**Notes on a binder to acylphosphatase: what the changes taught**

The target was an acylphosphatase from the Parcubacteria group, a small enzyme of the family that hydrolyses acyl phosphates; the chain shown may be only one domain of it. Its sequence was: MERMFFRVIGLVQGVFFRESARTVAKSLGITGFVRNDADGSVVITAEGNGEALQKLEEWCKKGTEWSRVDRVESRKDTATGEFTGFEIR

The site combined several kinds of surface. A loop ran through Q13, G14, V15 and F16, and led into a helix carrying F17, R18, E19, S20, R22, T23, V24 and K26. Nearby lay a second loop with T64, E65 and W66. So there was greasy aromatic surface at F16 and W66, and a helix with both positive and negative charges.

The binder was an antibody Fv, with heavy-chain residues marked H: and light-chain residues marked L:, each chain numbered straight through from its first residue. Residues without a prefix belong to the target. The starting design was: VH: EVQLVESGGGLMRPGGSLKLSCAASGFISRDSMESWVRQTPEKRLEWVAYILNRNGRTYYADTEKGRFTISRDNAKNTLYLQLSSLKIEDTAMYYCVRLDEDEPGKFYWGQGTSVTVSS VL: DIKMTQSPSSMYASLGERVTFTCKASQDIEFWLSWFQQRPGKSPKTLIYRTDELADGVPSRFSGSGSGQDYSLTISSLEYEDMGVYFCLQLKKKTATFGGGTKLELK

Predicted complex (target, then binder):
Amino acid sequence: MERMFFRVIGLVQGVFFRESARTVAKSLGITGFVRNDADGSVVITAEGNGEALQKLEEWCKKGTEWSRVDRVESRKDTATGEFTGFEIR
Amino acid sequence: EVQLVESGGGLMRPGGSLKLSCAASGFISRDSMESWVRQTPEKRLEWVAYILNRNGRTYYADTEKGRFTISRDNAKNTLYLQLSSLKIEDTAMYYCVRLDEDEPGKFYWGQGTSVTVSS
Amino acid sequence: DIKMTQSPSSMYASLGERVTFTCKASQDIEFWLSWFQQRPGKSPKTLIYRTDELADGVPSRFSGSGSGQDYSLTISSLEYEDMGVYFCLQLKKKTATFGGGTKLELK
Repeated sequence: MERMFFRVIGLVQGVFFRESARTVAKSLGITGFVRNDADGSVVITAEGNGEALQKLEEWCKKGTEWSRVDRVESRKDTATGEFTGFEIR
Repeated sequence: EVQLVESGGGLMRPGGSLKLSCAASGFISRDSMESWVRQTPEKRLEWVAYILNRNGRTYYADTEKGRFTISRDNAKNTLYLQLSSLKIEDTAMYYCVRLDEDEPGKFYWGQGTSVTVSS
Repeated sequence: DIKMTQSPSSMYASLGERVTFTCKASQDIEFWLSWFQQRPGKSPKTLIYRTDELADGVPSRFSGSGSGQDYSLTISSLEYEDMGVYFCLQLKKKTATFGGGTKLELK
């Protein structure tokens, strides 16, 4: 089990990015959460297998029909196993 | 807790105009989609138009071809649909529908307002 | 536009039966599928969002499943109050579209 942090930068708030990210994460067996950050970005903390996390990152680069994703920053963190599902916060 | 109440429907001749209103009570999230959905006499549901509240962008069904205008008044917490160049095919019950990203799965439906277009 | 095809258009079933409605999209809608119930004389009510998430206050006998282009709504044990028309909706594309509905009638 691995853990990743993503920061999604662009026109990404108010465009159903968080709800879509949750749907994708759930389909991949990923746990964690997604939230809007005060700087206008969307941030994700995700735990799952490495292939699933890579697929989530690739989805984040595309986003929703309403979004414009300019950049995705990522960081590997130490997995904790603390999450039972994937939430919108 | 969010309640939506539509008004402004009525009986019209082809070519006429109406303005529908949807008053919302309760908290309005910036991260929401507000929509007009209509149900035809054949009971088919059609998504007519929507607005994304954070950026104000509007979207319309292709079949409306510029005849309808969606707008909102933030101070009154009210969504509008201006219907113009009405056709018999626009006869329907018009519902206000709202989706909040902050509360996934919270589709709020109003009770509807009836529009009848006949000659 | 994404076309949504619901099957069957109408169905008769007995109390206590397990019933399943299907909804097929003309292209992959990536779980962006909701189910609505409309009882006679009422506005539509949300049952399921995002394929399998139960809306607040909806009885647990309702469930949803599916992926890609193919989605289902199941009532595990039919009750009298479940009479009505069931609609699916896709929100994958900017132009949201409904299925044609399935009318559920009791035998």

Each round tested one or more replacements on the parent sequence, meaning the best design so far. All structures and binding outcomes discussed here were computed; none was measured in a laboratory.

1. Round 1 made two replacements, L to Y at position H:52 in CDR-H2 and R to E at position L:50 in CDR-L2. The double variant's affinity for the target was estimated to be far lower than that of the parent sequence, which stayed in place. In the parent, H:L52 packed against W66, while L:R50 paired with the opposite charge of E19 and hydrogen-bonded to T23. Neither new side chain could be placed with confidence. An acid facing E19 would probably be repelled, but the pair was tested together, so the blame can't be divided.

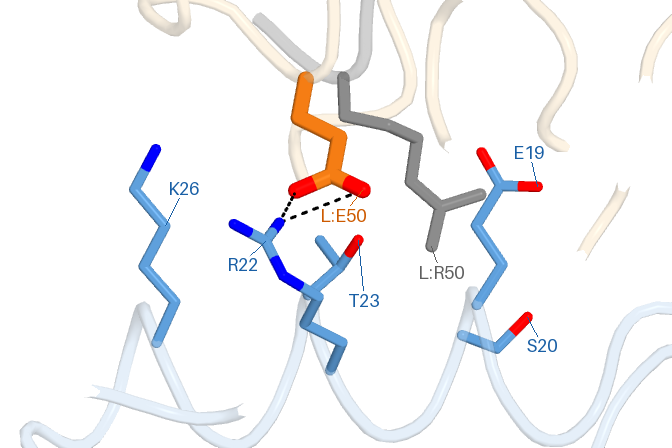
Close-up of R to E at position L:50, with the old side chain in gray, the new one in orange and target residues E19, S20, R22, T23 and K26 in blue. Dashes in these pictures mark polar contacts in a single prediction; some don't hold up in repeat predictions, and the text doesn't count them.

2. Round 2 made two replacements in CDR-L3, L to F at position L:91 and K to N at position L:92. Predicted binding to the target afterwards was unchanged, tentatively, and the parent sequence was kept. L:L91 had only grazed W66; L:F91 packed on both F16 and W66. L:K92 had made slight contact with E65 and W66, and L:N92 kept only a trace of the first. The added aromatic contact may have been offset by small losses elsewhere, including a hydrogen bond from H:E101 to E19.

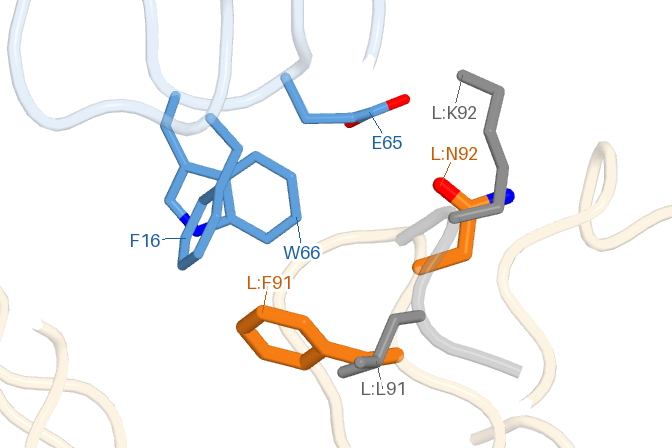
Close-up of L to F at position L:91 and K to N at position L:92, with target residues F16, E65 and W66.

3. Round 3 made three replacements: D to L at position H:31 in CDR-H1, E to S at position H:101 in CDR-H3, and D to R at position L:52 in CDR-L2. With all three present, predicted binding to the target appeared severely diminished, and the parent sequence stood. H:D31 and H:E101 had both formed salt bridges with R18, and H:E101 had also hydrogen-bonded to the backbone from F16 to E19. H:L31 held no steady contact and H:S101 just touched R18. L:R52 lost the salt bridge to K26. The likeliest reading is that too much negative charge was removed opposite a basic patch, though no single replacement can be singled out.

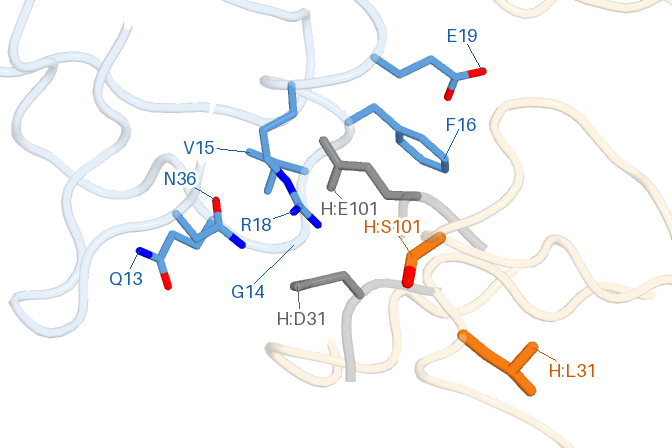
Close-up of E to S at position H:101 and D to L at position H:31, with target residues Q13, G14, V15, F16, R18, E19 and N36.

4. Round 4 made three replacements, all to tyrosine: L to Y at position H:99 and D to Y at position H:102, both in CDR-H3, and F to Y at position L:31 in CDR-L1. The binder bearing them was predicted to perform like the parent sequence, which was retained. H:Y99 kept the packing on F16 and added contact and a hydrogen bond with E19. H:Y102 gave up a salt bridge with R18 for a light touch. L:Y31 still packed on T23. Gains and losses may simply have balanced.

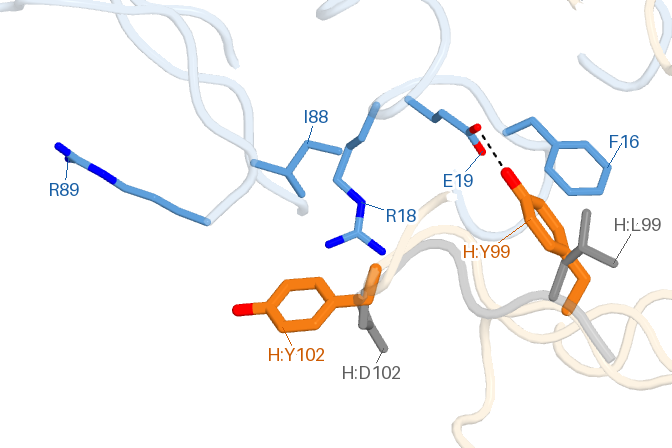
Close-up of L to Y at position H:99 and D to Y at position H:102, with target residues F16, R18, E19, I88 and R89.

5. Round 5 made one replacement, F to D at position H:107, near the end of CDR-H3. The variant, modelled in complex with the target, was seemingly a stronger binder, and it became the new parent sequence. Yet neither the old phenylalanine nor the new aspartate made a steady contact with the target. Elsewhere, L:L91 now packed on W66, while L:R50 lost a hydrogen bond to the backbone of E19. These contacts don't explain the gain.

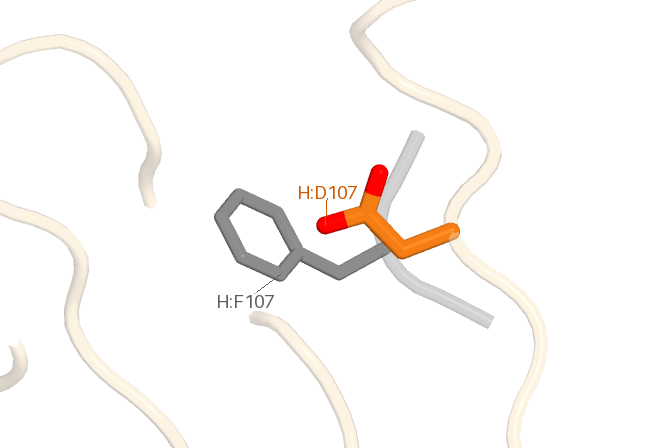
Close-up of F to D at position H:107, where no target residue is close enough to be drawn.

6. Round 6 made two replacements, L to F at position H:52 in CDR-H2 and T to I at position L:51 in CDR-L2. The double variant showed improved predicted binding to the target and was carried forward as the parent sequence. H:L52 had packed on W66 alone; H:F52 reached V15, F16 and W66. L:51 had no steady contact before or after. A larger aromatic side chain plausibly suited this greasy pocket, but the two replacements weren't tested apart.

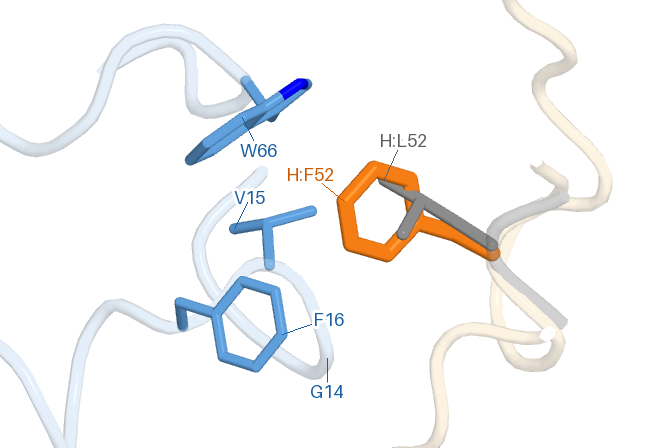
Close-up of L to F at position H:52, with target residues G14, V15, F16 and W66.

7. Round 7 made one replacement, N to L at position H:53 in CDR-H2. The variant's affinity for the target was estimated to be close to that of the parent sequence, which remained. Neither side chain made steady contact with the target, which fits the lack of any clear effect.

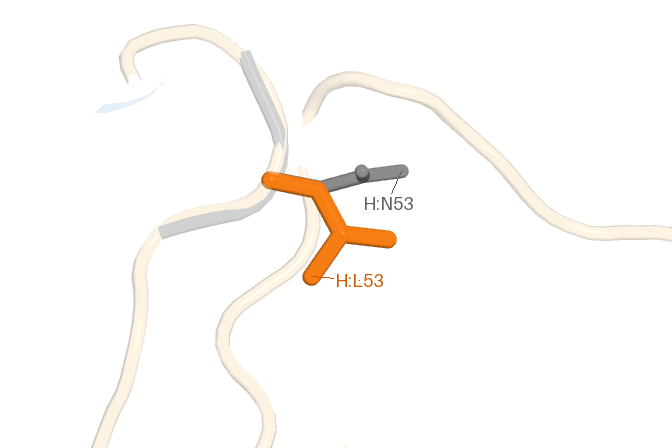
Close-up of N to L at position H:53, where no target residue is close enough to be drawn.

8. Round 8 made three replacements: D to N at position H:31, F to N at position H:52, and W to F at position L:32 in CDR-L1. Predicted binding to the target afterwards was greatly reduced, and the parent sequence was kept. H:N31 still packed on G14 but lost the salt bridge with R18 and the hydrogen bond to N36. H:N52 hydrogen-bonded to the backbone of G14 but gave up the packing on V15, F16 and W66. L:F32 no longer packed on W66. Lost charge pairing and lost aromatic surface probably both mattered, in unknown shares.

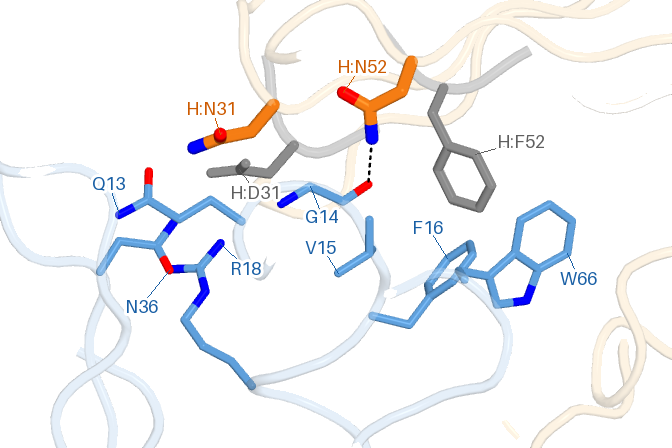
Close-up of D to N at position H:31 and F to N at position H:52, with target residues Q13, G14, V15, F16, R18, N36 and W66.

9. Round 9 made one replacement, F to Y at position L:31. In its presence, predicted binding to the target appeared unaffected, and the parent sequence stayed. L:Y31 kept the packing on S20, T23 and V24 and added a hydrogen bond to W59. The ring, common to both residues, seemingly did most of the work here.

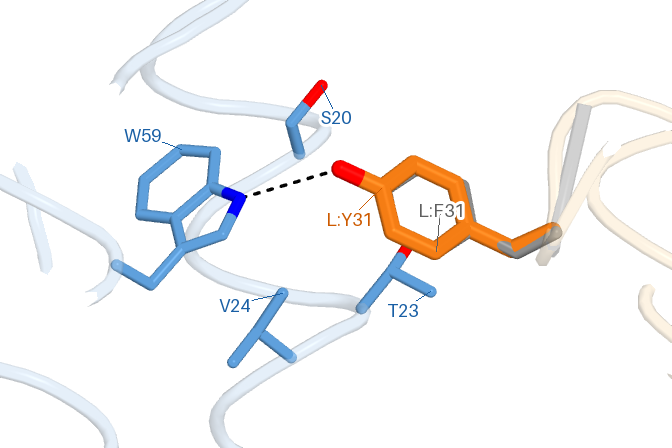
Close-up of F to Y at position L:31, with target residues S20, T23, V24 and W59.

10. Round 10 made one replacement, D to R at position H:102. The binder bearing it was predicted to underperform the parent sequence, which was retained. H:D102 had formed a salt bridge with R18; H:R102 packed on that same residue with a like charge. H:D31 also lost its contacts with G14 and N36. Repulsion is the likely cause, and it fits with the uncharged tyrosine having been tolerated here in round 4.

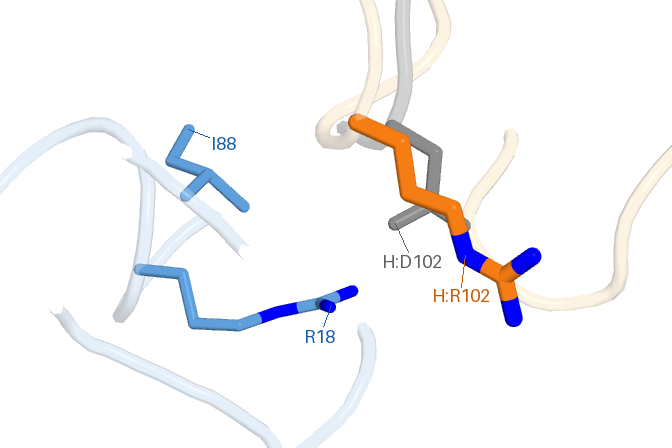
Close-up of D to R at position H:102, with target residues R18 and I88.

11. Round 11 made three light-chain replacements: R to K at position L:50, L to M at position L:91, and A to M at position L:96 in CDR-L3. The variant, modelled in complex with the target, was seemingly a stronger binder, and it became the parent sequence. L:K50 kept the salt bridge with E19 and the hydrogen bond to S20, and L:M91 still packed on W66. L:96 made no steady contact either way. L:W32 regained packing on S20, but the contacts changed too little to say which replacement helped.

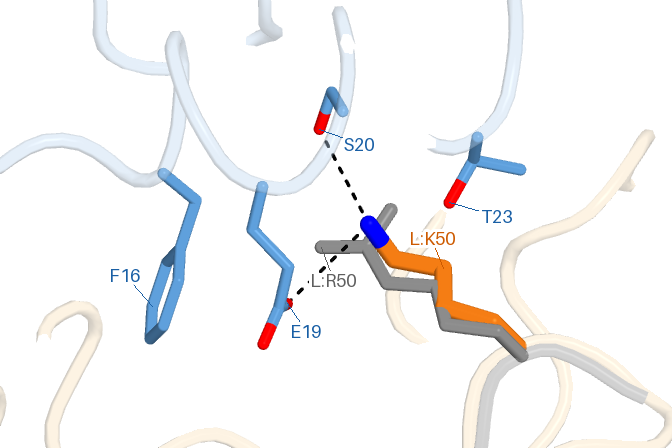
Close-up of R to K at position L:50, with target residues F16, E19, S20 and T23.

12. Round 12 made one replacement, E to Y at position H:101. The variant showed reduced predicted binding to the target, so the parent sequence stood. H:E101 had bridged to R18 and hydrogen-bonded to the backbone of F16, F17, R18 and E19. H:Y101 kept only the packing on F16. Here the acid was tested alone, and its charge and hydrogen bonds were probably what the site missed.

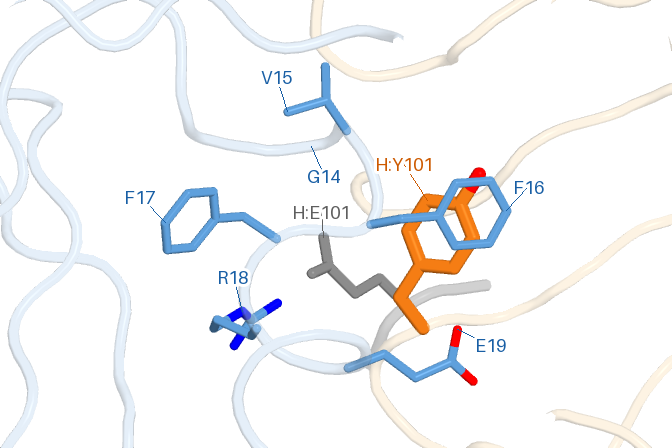
Close-up of E to Y at position H:101, with target residues G14, V15, F16, F17, R18 and E19.

13. Round 13 made three replacements: F to I at position H:52, R to I at position H:54 in CDR-H2, and Y to W at position L:49 in the light-chain framework. The variant's affinity for the target was estimated to be far lower than that of the parent sequence, which was kept. H:I52 packed on W66 but lost V15 and F16. H:I54 lost the hydrogen bond to Q13. L:W49 gained packing on E19. Smaller hydrophobic surface and a missing polar contact may both have contributed.

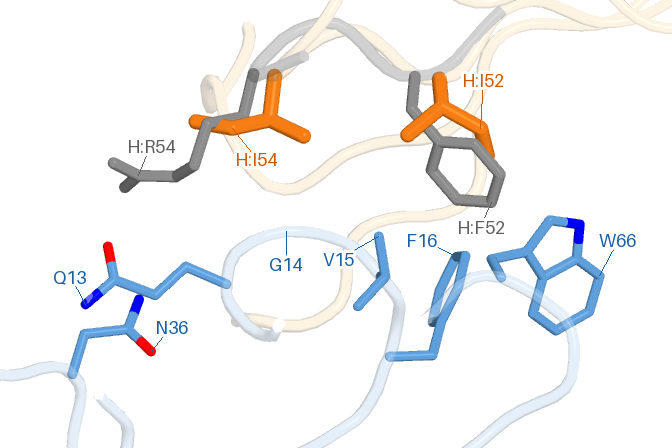
Close-up of F to I at position H:52 and R to I at position H:54, with target residues Q13, G14, V15, F16, N36 and W66.

14. Round 14 made one replacement, Y to R at position H:50 in CDR-H2. Predicted binding to the target afterwards was greatly reduced, and the parent sequence remained. H:R50 still packed on W66 but lost the tyrosine's hydrogen bond to it, and neighbouring H:F52 lost its packing on F16. A charged chain in place of an aromatic one probably disturbed this greasy cluster.

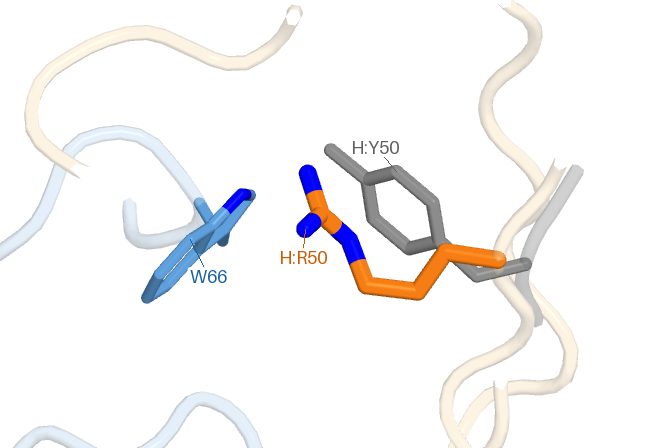
Close-up of Y to R at position H:50, with target residue W66.

15. Round 15 made two replacements, F to Y at position L:31 and K to R at position L:50. With both present, predicted binding to the target appeared unaffected, and the parent sequence stayed. L:Y31 packed on the same three residues as before, S20, T23 and V24. L:R50 kept the salt bridge with E19 and the hydrogen bond to S20. Both replacements preserved the character of the side chain, which probably explains the tie.

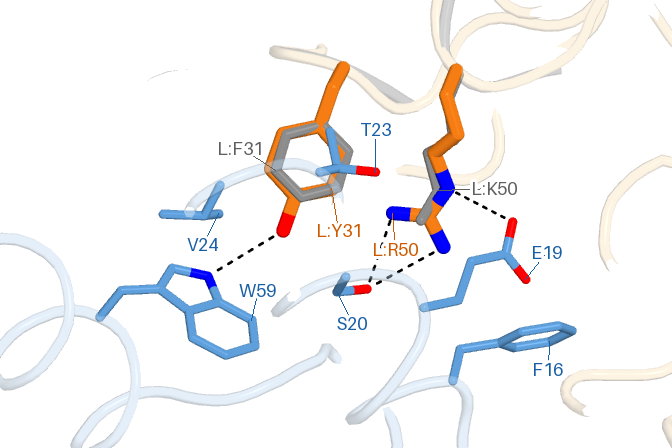
Close-up of F to Y at position L:31 and K to R at position L:50, with target residues F16, E19, S20, T23, V24 and W59.

16. Round 16 made one replacement, W to R at position L:32. The binder bearing it was predicted to underperform the parent sequence, which was retained. L:W32 had packed on S20, T64 and W66; L:R32 only brushed them. Contacts from H:L99 to F16 and from L:M91 to W66 also disappeared. Losing a broad aromatic surface is the likely reason.

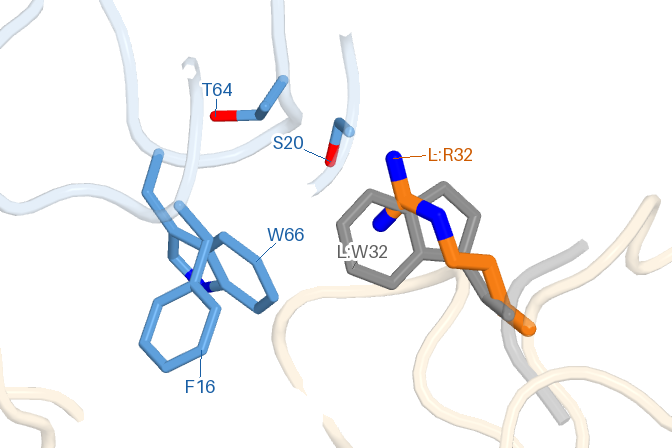
Close-up of W to R at position L:32, with target residues F16, S20, T64 and W66.

17. Round 17 made two replacements, Y to R at position H:59 in CDR-H2 and P to K at position H:104 in CDR-H3. The variant, modelled in complex with the target, was seemingly a much weaker binder, and the parent sequence was kept. H:Y59 had packed on W66 and H:P104 on E19; neither new side chain held a steady contact. The lost packing probably hurt, but the two effects can't be separated.

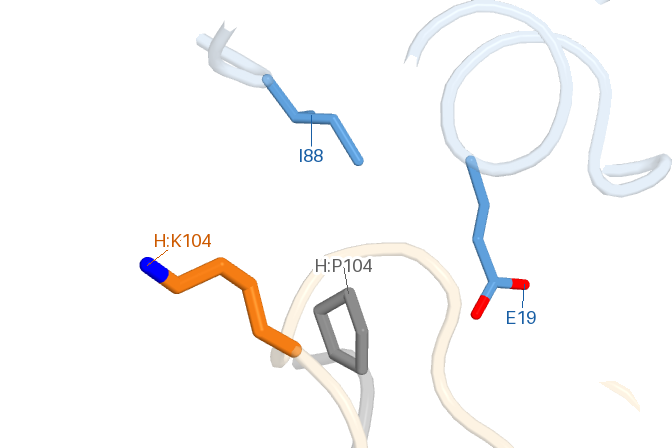
Close-up of P to K at position H:104, with target residues E19 and I88.

The best design overall was therefore the one adopted in round 11, predicted to bind far better than the starting design. Its sequence was: VH: EVQLVESGGGLMRPGGSLKLSCAASGFISRDSMESWVRQTPEKRLEWVAYIFNRNGRTYYADTEKGRFTISRDNAKNTLYLQLSSLKIEDTAMYYCVRLDEDEPGKDYWGQGTSVTVSS VL: DIKMTQSPSSMYASLGERVTFTCKASQDIEFWLSWFQQRPGKSPKTLIYKIDELADGVPSRFSGSGSGQDYSLTISSLEYEDMGVYFCLQMKKKTMTFGGGTKLELK

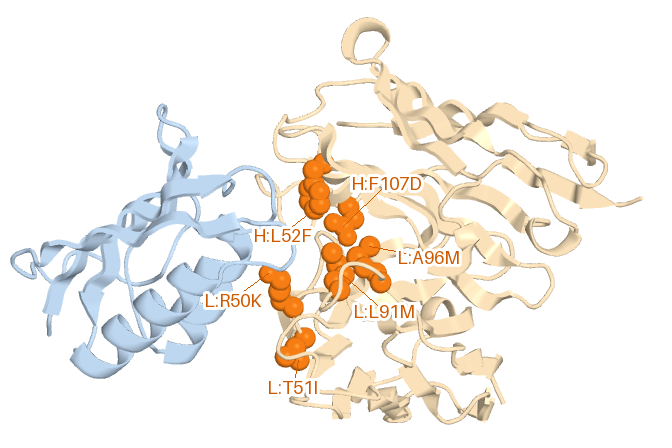
The whole final complex, with the target in pale blue, the binder in pale orange and the side chains that differ from the start as orange spheres.

What did this target want from a binder? The predictions favored aromatic side chains around F16 and W66. H:Y50 and L:W32 each lost ground when replaced singly by arginine. Phenylalanine at H:52 came with a gain, while asparagine and isoleucine there came with large losses, always in company with other changes. H:Y59 probably belongs to the same cluster, though it was only tested in a pair.

Around R18, the predictions favored acids. H:E101 had the clearest case, since tyrosine alone there was worse. H:D31 looked important too, but was never tested alone. At H:102 the charge seemed less essential: tyrosine was tolerated among other changes, whereas arginine was worse.

Opposite E19, position L:50 suited a basic residue, with lysine and arginine seemingly interchangeable; glutamate appeared only in a failing pair. L:31 accepted phenylalanine or tyrosine. The things to avoid were positive charge beside R18, charged replacements for the aromatics near W66, and small or polar side chains at H:52. One caution remains: H:107 improved the prediction without touching the target, so contacts alone don't tell the whole story.